The target was cobalamin biosynthesis protein CbiX from Nitrosomonadales: MASAIILFAHGARDPEWARPFHGILARLQQILPDTPVMVAYLECVQPTLADAVTQLAEEGTTSITLIPMFLARGGHLKEDLPKRLDLIRQQHPELNFNISPAIGEVDAILQNLADWVYQEHQRNKKPA

The starting binder was a nanobody, numbered sequentially along its chain: QVQLQESGGGLVQAGGSLRLSCAASGNISGIYFMGWYRQAPGKEREFVAGIGYDITLYADSVKGRFTISRDNAKNTVYLQMNSLKPEDTAVYYCAAKRINRLYAYWGQGTQVTVSS

All structures and outcomes described here were computed predictions, untested by experiment.

The first mutant had threonine in place of Asn100, a residue in the binder's CDR3 loop that lay against target Pro47 and hydrogen-bonded through its backbone to Gln55. With this mutation, the target was predicted to be held more weakly, and the starting design remained the current lead. No reliable pose emerged, though threonine's branching near the backbone may have suited the loop poorly.

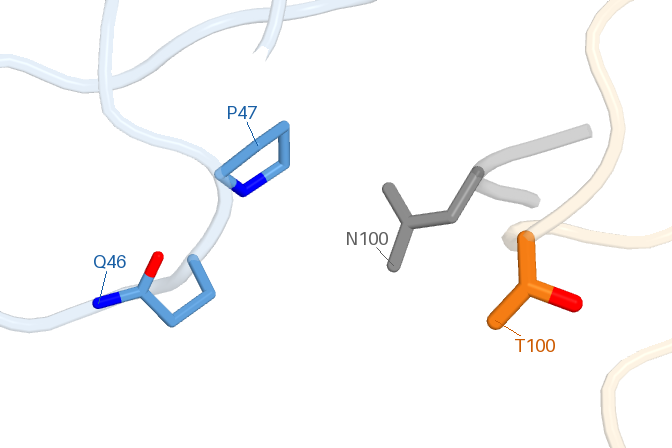
Threonine in place of Asn100 near target Gln46 and Pro47, with the old side chain gray, the new one orange and target residues blue. Dashes in these pictures mark polar contacts in a single prediction; the discussion ignores those that don't recur across predictions.

Glutamate in place of Leu57 changed a CDR2 residue that rested on target Arg27. The modelled interface was less stable, and leucine stayed. The mutant could not be placed with confidence, but the loss suggested that nonpolar contact with the arginine mattered more than an opposite charge.

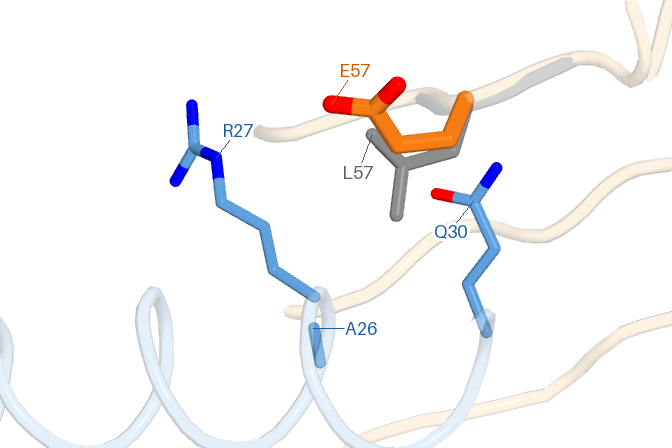
Glutamate in place of Leu57, overlaid on the earlier pose, with target Ala26, Arg27 and Gln30.

The next mutant combined aspartate in place of Tyr32, leucine in place of Phe33 and lysine in place of Tyr103. In CDR1, Tyr32 had touched His22 and Leu25 of a target helix, and Phe33 its Ala26 and Gln29; in CDR3, Tyr103 had touched target Pro36. Taken together, the mutations appeared to disfavor predicted binding and were dropped. The pose was uncertain, and none of the three lost rings could be singled out.

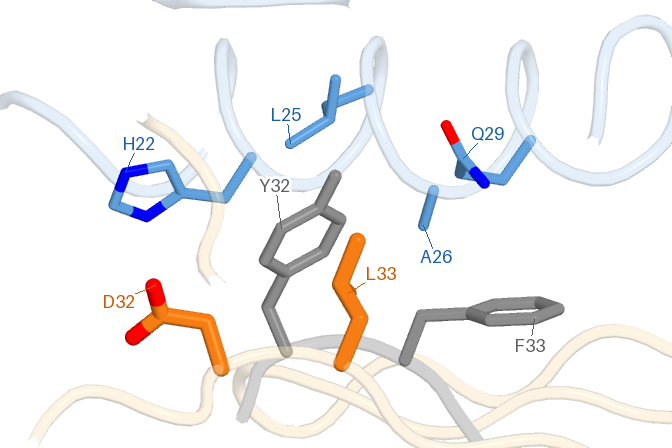
Leucine in place of Phe33 and aspartate in place of Tyr32, with target His22, Leu25, Ala26 and Gln29.

Tyrosine in place of Ile99 enlarged a CDR3 residue that only grazed target His22 and Leu25. Predicted affinity held about steady, so isoleucine stayed. The ring lay against target His22, Leu25, Val39 and Tyr41 and hydrogen-bonded to the last, but binder Asn100 lost its bond to Gln55, perhaps offsetting the gain.

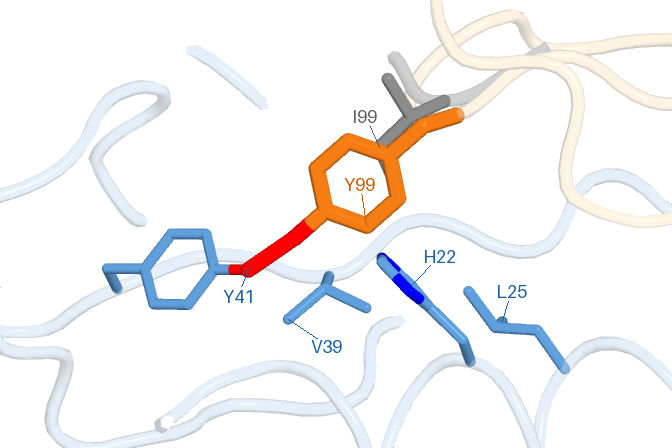
Tyrosine in place of Ile99, with target His22, Leu25, Val39 and Tyr41.

Aspartate in place of Tyr32 was then tried alone, removing the ring from target His22 and Leu25. The mutant was expected to hold the target more weakly and was set aside. It gave no dependable pose; a short, charged side chain was presumably a poor cover for the target's leucine.

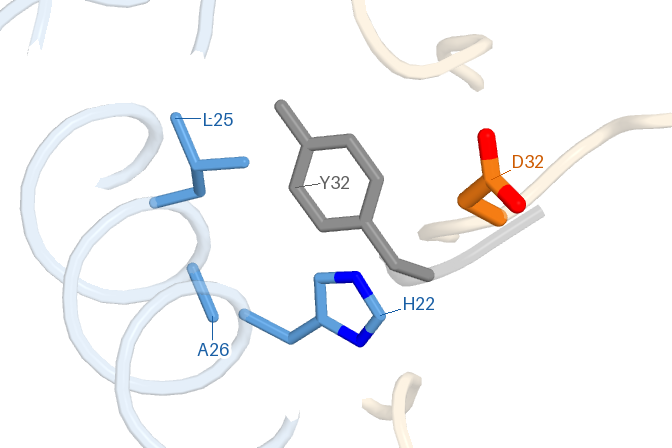
Aspartate in place of Tyr32, with target His22, Leu25 and Ala26.

Histidine in place of Tyr53 and asparagine in place of Asp54 altered two CDR2 partners of target Arg19, one lying against it and the other forming a salt bridge. The predicted interface was less stable, and neither was kept. The geometry was unresolved, but losing the negative charge was a plausible cause.

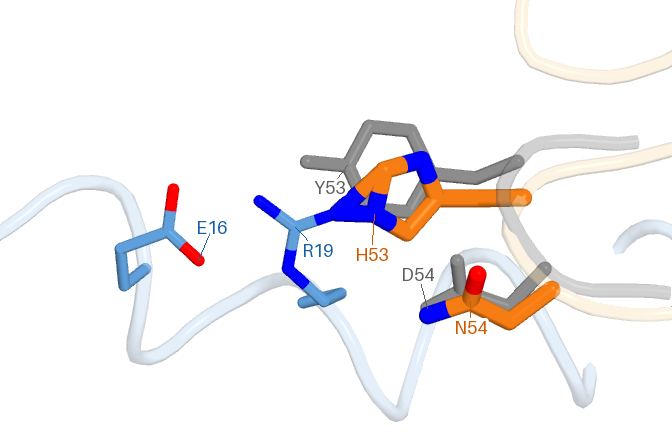
Histidine in place of Tyr53 and asparagine in place of Asp54, with target Glu16 and Arg19.

Aspartate in place of Asn100 revisited the contact with target Pro47 and Gln55. Taken on its own, it appeared to favor binding in the model, and this mutant became the current lead. Asp100 merely brushed Gln55, and binder Tyr32 lost contact with His22, so the contacts did not explain the gain. Unlike threonine, aspartate preserved asparagine's shape, which may have suited the loop.

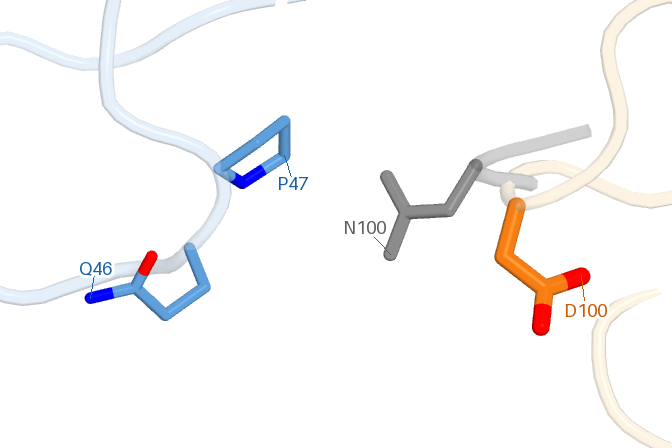
Aspartate in place of Asn100, with target Gln46 and Pro47.

Next came leucine in place of Tyr53, proline in place of Asp54 and isoleucine in place of Leu102. Tyr53 had skimmed target Arg19, Asp54 had paired with its charge, and Leu102 in CDR3 had nestled among target Pro36, Met38, Leu56 and Glu59. The target was predicted to be held far more weakly, and the set was discarded. No clear pose emerged; the missing charge, proline's rigidity or isoleucine's branching could each have contributed.

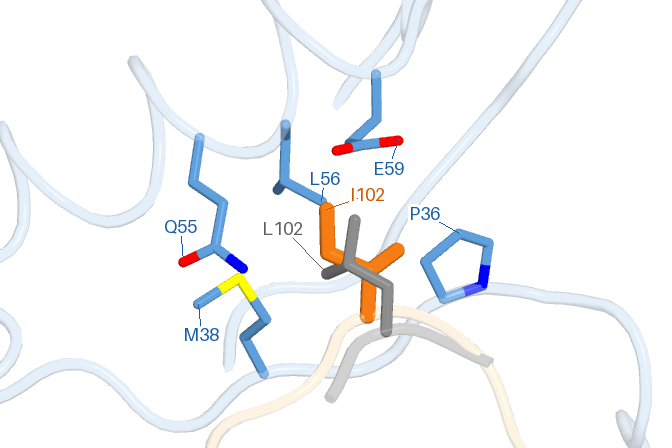
Isoleucine in place of Leu102, with target Pro36, Met38, Gln55, Leu56 and Glu59.

Leucine in place of Phe33 and valine in place of Asp54 removed the ring on target Ala26 and Gln29 and the salt bridge to Arg19. The computed interface was far less stable, leaving the current lead unchanged. New contacts could not be assigned, and either loss might have been responsible.

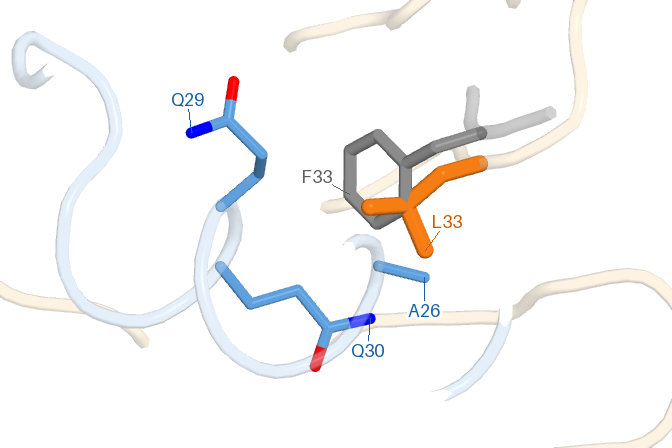
Leucine in place of Phe33, with target Ala26, Gln29 and Gln30.

Leucine in place of Phe33 returned alongside tyrosine in place of Leu57 and leucine in place of Tyr103. The originals had touched target Ala26 and Gln29, Arg27 and Gln30, and Pro36, respectively. As a group, the mutations appeared to disfavor modelled binding and were dropped. The binder shifted, putting Leu33 on target Gln29, Tyr57 on Gln30 and Leu103 on Glu59. Fresh helix contacts apparently failed to make up for those lost, including some from binder framework residues Tyr37 and Phe47.

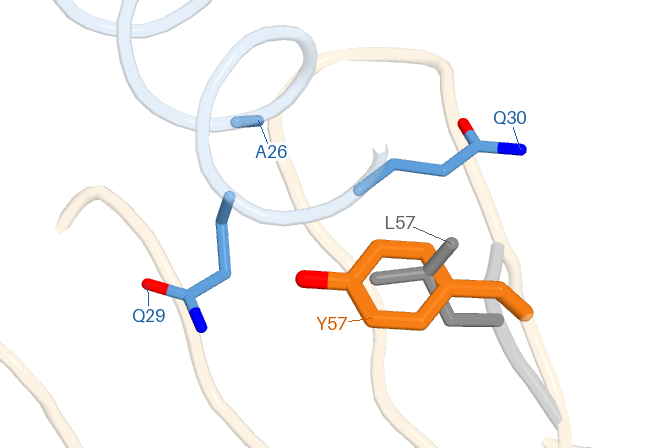
Tyrosine in place of Leu57, the old binder overlaid on the new pose, with target Ala26, Gln29 and Gln30.

In CDR3, arginine in place of Lys97 accompanied glycine in place of Leu102. The lysine had leaned on target Gln29, the leucine on Pro36, Met38, Leu56 and Glu59. With both mutations, predicted affinity rose greatly, and the mutant became the current lead. Arg97 hydrogen-bonded to target Gln29 and the backbone of Leu32, Pro33 and Thr35, while the backbone of Gly102 bonded to target Glu59 and the backbone of strand residue Val37. Arginine's several donors probably suited the target loop's carbonyls, and glycine may have allowed a closer approach, but their contributions were not separated.

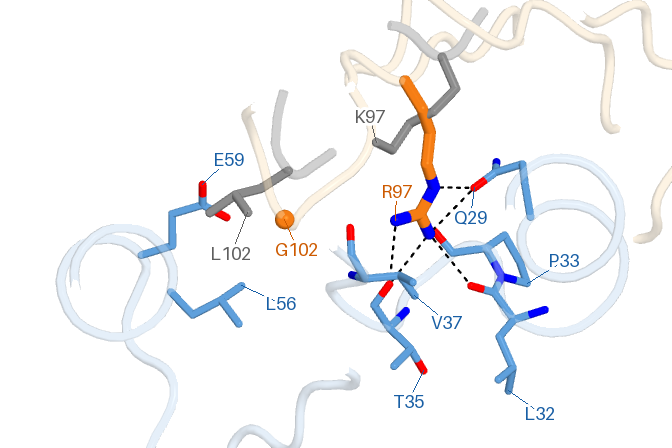
Glycine in place of Leu102 and arginine in place of Lys97, with target Gln29, Leu32, Pro33, Thr35, Val37 and Glu59.

Leucines in place of Tyr53 and Ile55 changed CDR2 residues that had touched target Arg19 and Arg27 respectively, the tyrosine also making a hydrogen bond. The target was predicted to be held about equally tightly, and neither was adopted. Leu53 met target Arg19 and His22, and Leu55 met Gly23, suggesting that other nonpolar contacts could substitute here.

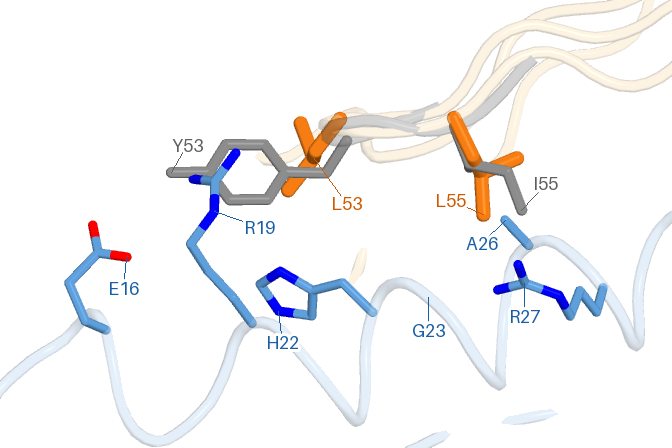
Leucines in place of Tyr53 and Ile55, with target Arg19, His22, Gly23 and Arg27.

Glycine in place of Phe33 and tyrosine in place of Asp54 again altered the contacts with target Ala26, Gln29 and Arg19. The modelled interface was much less stable, and the pair was rejected. Gly33 made no lasting contact, while Tyr54 lay on target Arg19 and His22 and bonded to the backbone of Pro15. This apparently could not repay the lost ring and salt bridge.

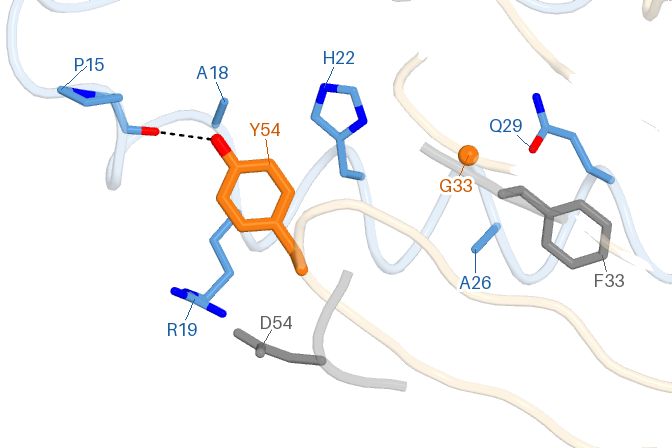
Tyrosine in place of Asp54 and glycine in place of Phe33, with target Pro15, Arg19, His22, Ala26 and Gln29.

Another mutant carried tyrosine in place of Phe33, alanine in place of Gly52 and lysine in place of Tyr103. Phe33 had covered target Ala26 and Gln29, Gly52 in CDR2 had lacked a consistent partner, and Tyr103 had engaged target Pro36 and Glu59. Together, the mutations appeared to favor predicted binding, and all entered the current lead. Tyr33 preserved the ring's contacts, Ala52 grazed Ala26, and Lys103 kept both partners while adding a hydrogen bond to the backbone of Glu59. A positive charge beside that glutamate may have helped, though no mutation was isolated.

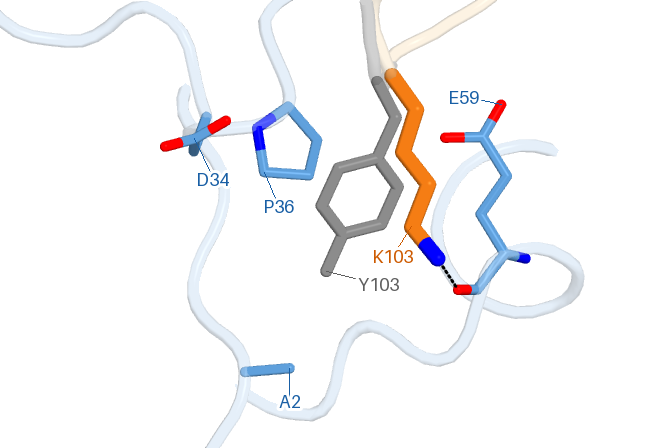
Lysine in place of Tyr103, with target Ala2, Asp34, Pro36 and Glu59.

Leucine in place of Tyr33 changed only the residue on target Ala26 and Gln29. Predicted affinity fell sharply, so tyrosine stayed. Leucine reached the same two residues, although binder Arg97 lost its packing against target Val37. A broad, flat ring probably fitted this helix face better, consistent with the setbacks in every earlier mutant lacking one here.

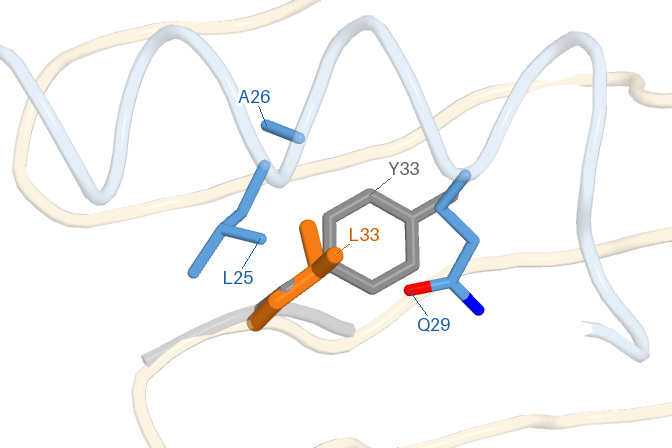
Leucine in place of Tyr33, with target Leu25, Ala26 and Gln29.

Asparagine in place of Tyr32 came with alanine in place of Gly102 and proline in place of Ala104. Tyr32 had covered target His22 and Leu25, Gly102 had bonded to Val37 and Glu59, and Ala104 in CDR3 had brushed target Pro33. The mutant was expected to hold the target far more weakly and was not kept. Asn32 bonded to His22 but left Leu25, Ala102 retained the Val37 bond, and Pro104 made only glancing contact. Binder Arg97 gained other contacts but lost its bonds to target Pro33 and Thr35, a plausible cost alongside the missing ring.

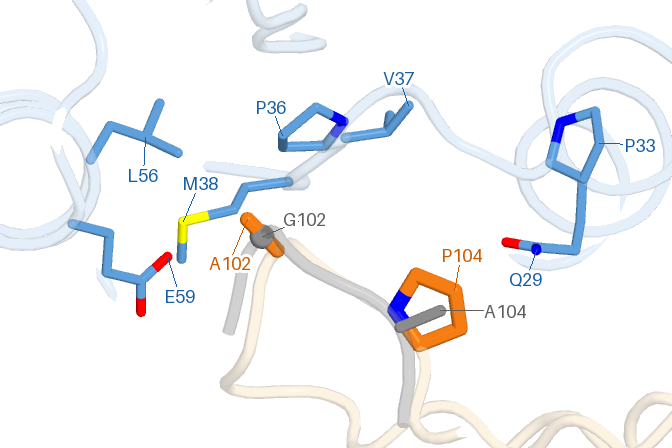
Alanine in place of Gly102 and proline in place of Ala104, with target Gln29, Pro33, Pro36, Val37, Met38 and Glu59.

The best design, predicted to bind far better than the start, carried Tyr33, Ala52, Arg97, Asp100, Gly102 and Lys103: QVQLQESGGGLVQAGGSLRLSCAASGNISGIYYMGWYRQAPGKEREFVAGIAYDITLYADSVKGRFTISRDNAKNTVYLQMNSLKPEDTAVYYCAARRIDRGKAYWGQGTQVTVSS

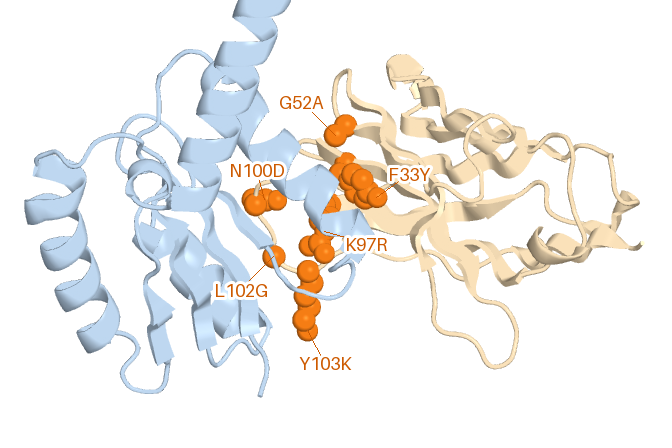
The final complex, with the target pale blue, the binder pale orange and side chains differing from the start as orange spheres.

The predictions favored aromatic rings at binder positions 32 and 33, covering the target helix from His22 to Gln29, with leucine at 57 on Arg27 and probably aspartate at 54 opposite Arg19. Binder framework residues Tyr37, Arg45 and Phe47, never varied, met target Gln29 and Pro33, Asp34, and Gln30, respectively. In CDR3, the predictions favored aspartate at 100 and, within combined changes, arginine at 97 to bond with the target's loop backbone, glycine at 102 against its strand, and lysine at 103 beside Glu59. Binder positions 53, 55 and 99 tolerated other bulky side chains. The changes to avoid were loss of either CDR1 ring, glutamate at 57, threonine at 100 and, judging only from combined mutants, removal of the charge at 54.